The target was a tail assembly chaperone, or possibly one domain of it. Its site was largely helical, with hydrophobic side chains bordered by charged residues and short loops.

Target sequence: MARLTLEQTHQELGIGSYVEKPIRYRDKNGNEAGGEVLILIASHDEIVKAPDVWKLKNKAELTIDQLKKALIFLTVYHEEGEKFFPTVEDTGRLSSEVIEALYKAADEVLDFSGKNSISNQTMSSGASSSSMELAEEQ

The starting binder was a nanobody of 118 residues: QVQLQESGGGLVQPGGSLRLSCAASGFTSNDYFLSWVRQAPGEGREWVSSITISFGLTYYADSVKGRFTIARDNVKNTLYLLMDSLKSDDTAVYYCARGVSMNKPDSWGQGTQVTVSS

All structures and outcomes below were model predictions, and none was checked by experiment. Numbering ran sequentially along each chain, following no antibody scheme. Each mutant was made from and compared with the incumbent, the best design up to that point.

The first mutant changed aspartate 31 to proline in CDR1, with threonine 52 to glutamate and serine 54 to asparagine in CDR2. Asp31 had touched target Ile64 and formed a salt bridge with Lys68; Thr52 had grazed target Ile64 and Leu67, and Ser54 target Phe112 and Ser113. The combination was predicted to be harmful. No reliable pose emerged, although losing the salt bridge or placing charge beside hydrophobic residues could have been responsible.

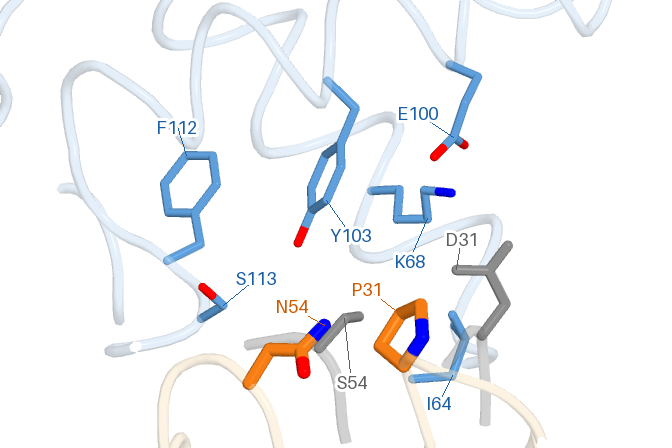
Aspartate 31 to proline and serine 54 to asparagine (old side chains gray, new orange), with target residues including Ile64, Lys68 and Phe112 (blue). Each close-up shows one of several predicted models, with close polar atoms joined by dashes; only those that persist from model to model count as bonds in the text.

The second combined phenylalanine 55 to leucine and tyrosine 59 to isoleucine in CDR2 with serine 101 to histidine in CDR3. On the target, Phe55 had contacted Leu67, Lys68, Leu71, Tyr103 and Phe112, Tyr59 had skimmed Pro51, Leu62 and Leu67, and Ser101 had rested against Thr63. Predicted binding hardly changed. In a shifted pose, Leu55 retained target Leu67, Leu71 and Phe112, Ile59 met target Lys59, and His101 kept Thr63, suggesting that the ring at position 55 was dispensable.

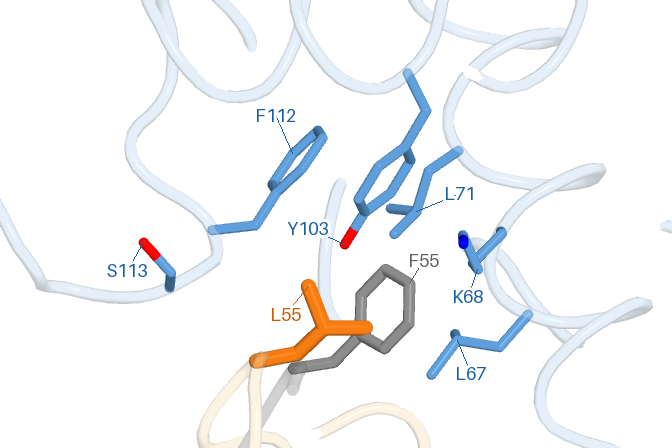
Phenylalanine 55 to leucine, near target Leu67, Leu71 and Phe112.

Phenylalanine 33 to tryptophan enlarged a CDR1 ring that lay against target Leu62, Thr63 and Ile64. This substitution was expected to hurt. The complex could not be modelled with confidence; possibly the indole was too large for the space.

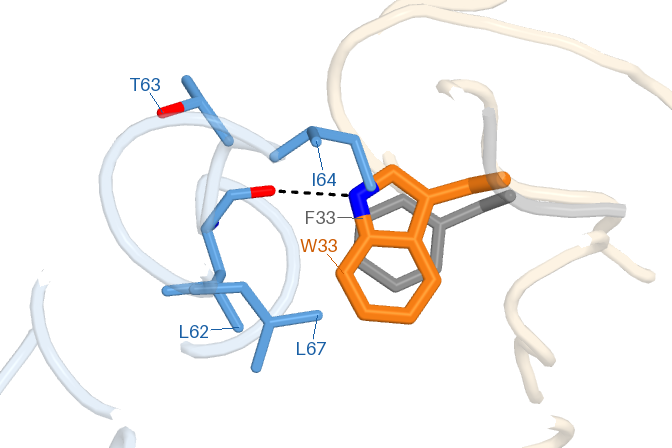
Phenylalanine 33 to tryptophan, near target Leu62, Thr63 and Ile64.

Serine 54 to asparagine was then paired with serine 101 to glycine, altering the light contact with target Phe112 and Ser113 and the packing against Thr63, respectively. The pair was predicted to be harmless, without benefit. Both new residues made only marginal contact. As the pose moved, binder Met102 traded a backbone hydrogen bond with target Ala60 for one with Leu62, so gains may have offset losses.

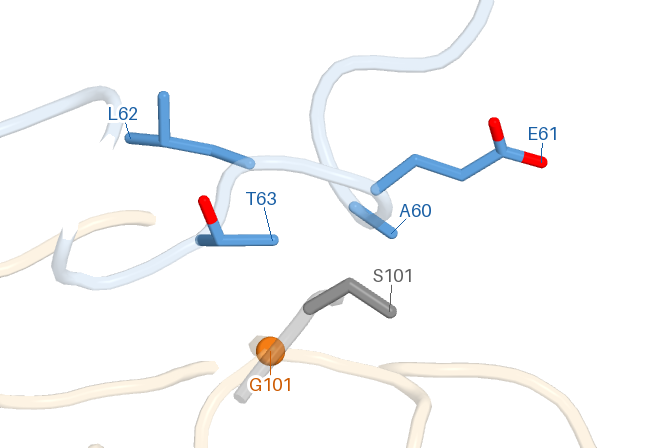
Serine 101 to glycine, beside target Ala60 through Thr63.

Another mutant changed threonine 52 to tyrosine and serine 101 to alanine. The threonine had scarcely reached target Ile64 and Leu67, while the serine touched Thr63. This design was predicted to bind more tightly and became the incumbent. Tyr52 packed against both hydrophobic residues, plausibly filling space that threonine left empty, though its effect was not isolated. The binder also shifted, its Met102 gaining a backbone hydrogen bond with target Leu62 and its Phe55 leaving target Leu67 and Leu71.

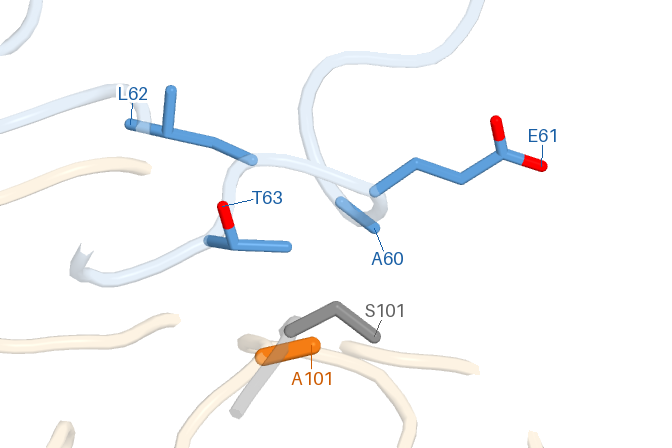
Serine 101 to alanine, beside target Ala60 through Thr63.

Phenylalanine 55 to glycine removed a ring that now only brushed target Phe112. The substitution was predicted to boost binding and was carried forward. Gly55 lay lightly against target Phe112 and Ser113 in an adjusted pose. Contacts alone did not explain the gain, but shedding an underused ring may have let the CDR2 turn settle more comfortably.

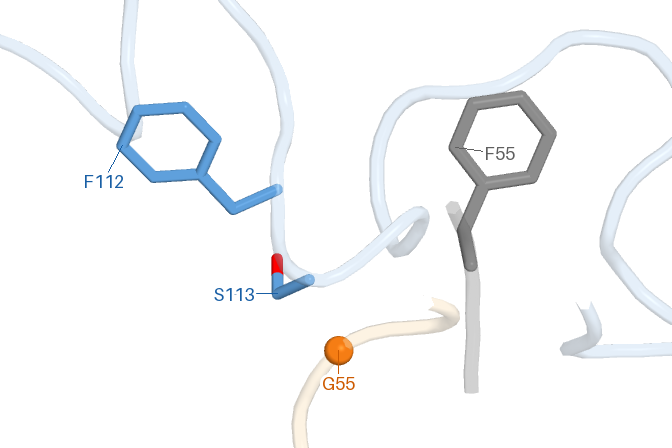
Phenylalanine 55 to glycine near target Phe112 and Ser113, with the old binder superposed on the new pose.

Phenylalanine 33 to valine came with alanine 101 to tyrosine. Phe33 had covered target Leu62, Thr63, Ile64 and Leu67, whereas Ala101 had just reached target Glu61 through Thr63. The mutant was predicted to bind far more weakly and yielded no dependable pose. Valine may have left a cavity, or tyrosine may have crowded the target loop.

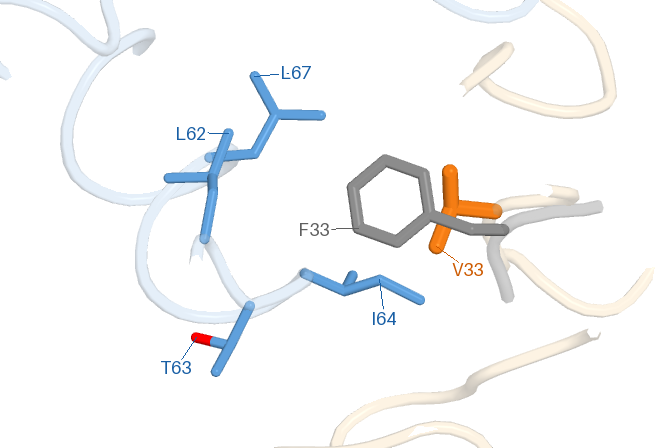
Phenylalanine 33 to valine, near target Leu62, Thr63, Ile64 and Leu67.

In CDR2, glycine 55 to alanine was combined with leucine 57 to tryptophan. The glycine had grazed target Phe112 and Ser113, and the leucine had nestled against Ile47, Leu67 and Leu71. Together they were predicted to diminish binding. Both new side chains reached target Phe112, and Trp57 kept the leucine's partners, but binder Phe33 lost target Leu67 and binder Tyr59 lost Pro51. The added bulk probably displaced useful packing elsewhere.

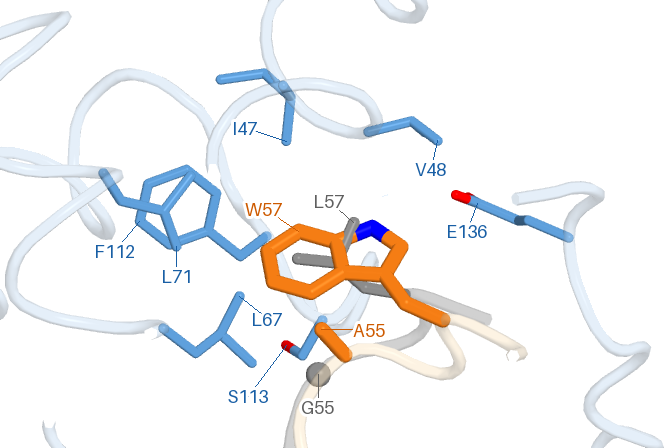
Leucine 57 to tryptophan and glycine 55 to alanine, near target Ile47, Leu67, Leu71 and Phe112.

The next mutant carried asparagine 30 to serine in CDR1, plus glycine 99 to alanine and asparagine 103 to glycine in CDR3. Only Asn103 had engaged the target steadily, touching Ala60 and Glu61 and sharing a backbone hydrogen bond with Ala60. The set was predicted to be helpful, and all three were retained. Gly103 kept that bond, while Ser30 and Ala99 made no lasting contact. Elsewhere, binder Tyr52 gained a hydrogen bond to target Tyr103 and packing against Phe112, and binder Ser54 bonded to the target's Ser113 backbone. The benefit seemed indirect and could not be assigned to one substitution.

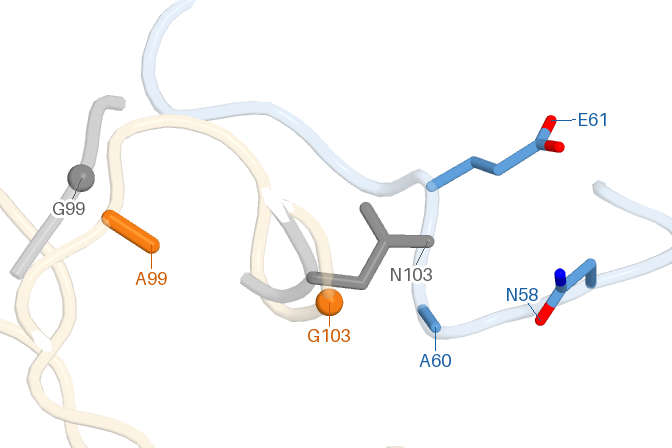
Asparagine 103 to glycine and glycine 99 to alanine, with target Asn58, Ala60 and Glu61.

Lysine 104 to serine altered a CDR3 residue with no steady target partner. It was expected neither to help nor to hurt, and the incumbent stood. Serine likewise found no partner, suggesting that this charge mattered little to the interface.

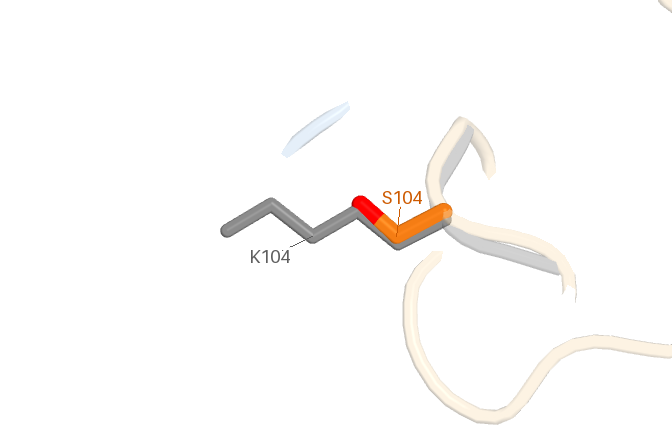
Lysine 104 to serine, with no target residue near enough to show.

Glycine 56 to threonine added a side chain where CDR2 skimmed target His44 and Phe112. The change was predicted to be harmless but was not adopted. Threonine touched the same residues just as faintly, so this position apparently had room to spare.

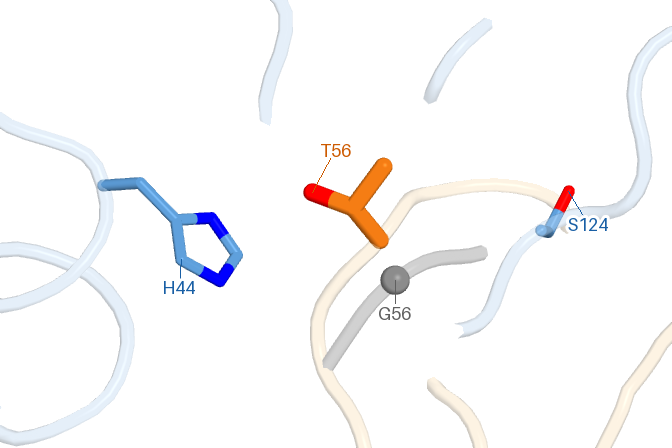
Glycine 56 to threonine, near target His44 and Ser124.

Glycine 55 to tyrosine replaced a residue whose backbone was by now hydrogen-bonded to that of target Ser113. Weaker binding was predicted. Tyr55 leaned on target Gly114 instead, the pose moved, and binder Tyr52 lost its contacts with target Tyr103 and Phe112. A ring here seemed incompatible with the close seating of CDR2.

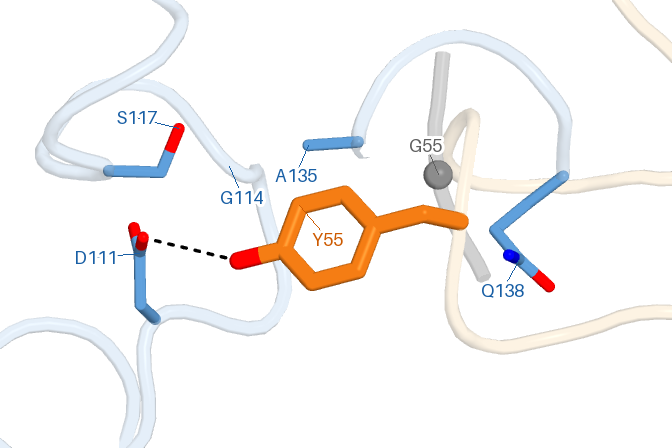
Glycine 55 to tyrosine near target Asp111, Gly114 and Ser117, with the old binder superposed on the new pose.

In CDR3, methionine 102 to leucine accompanied glycine 103 to aspartate. Met102 had held target Ala60 and Leu62 through packing and backbone hydrogen bonds, and Gly103 had bonded to Ala60. The pair was expected to hurt. All those contacts survived, leaving the result without a clear explanation, although aspartate may have been disfavored near target Glu61.

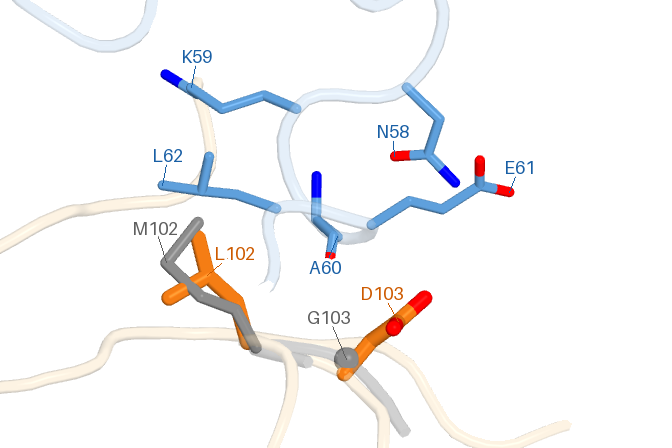
Methionine 102 to leucine and glycine 103 to aspartate, beside target Asn58 through Leu62.

Methionine 102 to aspartate, made alone, changed the same partner of target Ala60 and Leu62. It was predicted to diminish binding sharply. Asp102 merely grazed target Thr63 in an altered pose; the backbone bonds at this position vanished, as did the one between binder Val100 and target Ile64. A short, charged side chain probably could not replace the hydrophobic anchor that kept CDR3 aligned.

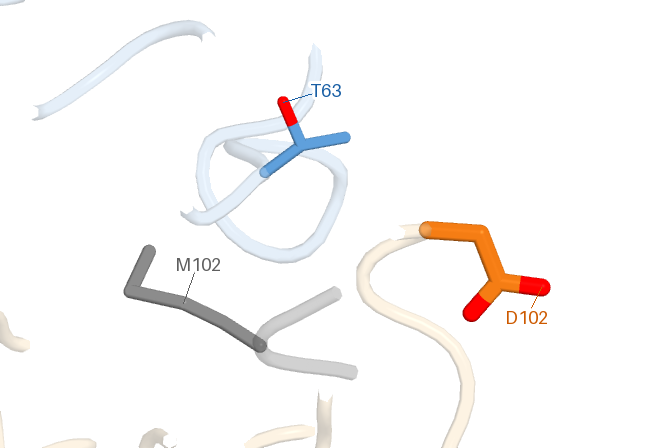
Methionine 102 to aspartate near target Thr63, with the old binder superposed on the new pose.

A further mutant combined tyrosine 52 to threonine, alanine 99 to glycine and glycine 103 to aspartate. Tyr52 had contacted target Ile64, Leu67, Phe112 and Tyr103, Ala99 had no steady partner, and Gly103 had bonded to target Ala60. This design was predicted to bind more weakly. Thr52 scarcely reached target Ile64 and Leu67, CDR2 lost its hydrogen bonds to target Ser113, and Asp103 sat near target Glu61. Lost packing and charge repulsion were both plausible causes.

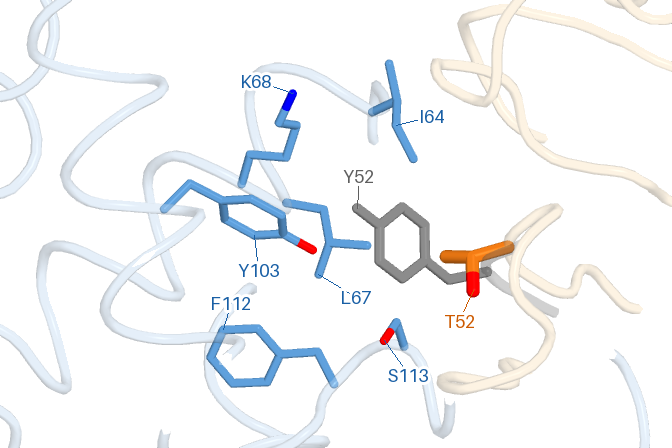
Tyrosine 52 to threonine, near target Ile64, Leu67, Tyr103 and Phe112.

The best design overall was the ninth mutant, which had accumulated Ser30, Tyr52, Gly55, Ala99, Ala101 and Gly103. It had a confidently modelled interface and was predicted to bind far more tightly than the starting nanobody.

Final sequence: QVQLQESGGGLVQPGGSLRLSCAASGFTSSDYFLSWVRQAPGEGREWVSSIYISGGLTYYADSVKGRFTIARDNVKNTLYLLMDSLKSDDTAVYYCARAVAMGKPDSWGQGTQVTVSS

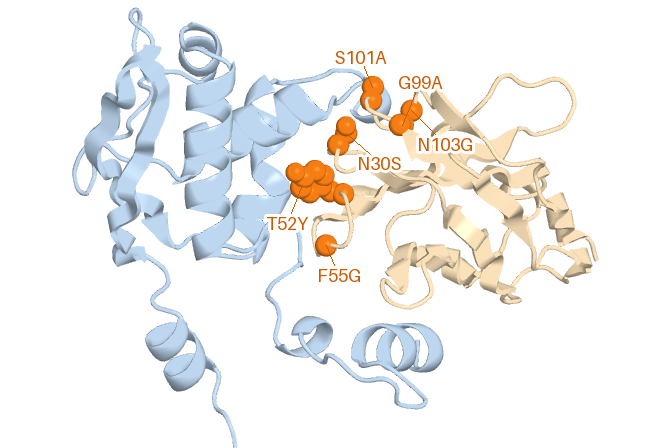
The final complex, with the target pale blue, the binder pale orange and side chains differing from the start as orange spheres.

Overall, the predictions favored closely fitted hydrophobic packing around target Leu62, Ile64 and Leu67. On the binder, this meant phenylalanine at 33, leucine at 57, a nonpolar anchor such as methionine at 102, and tyrosine at 52, which could also hydrogen-bond to target Tyr103. Around this core, the CDR3 backbone bonded to target Ala60, Leu62 and Ile64, CDR2 bonded to target Ser113, and binder Asp31 paired with target Lys68.

The favored designs kept small residues where the backbones met, most clearly glycine at binder position 55 and, less certainly, alanine at 101 and glycine at 103; positions 56 and 104 tolerated the changes tried. The predictions argued against tryptophan at 33, an aromatic ring at 55 alongside Tyr52, and especially aspartate at 102. Valine at 33, tryptophan at 57, tyrosine at 101 and aspartate at 103 also looked unfavorable, though each was seen only with other substitutions.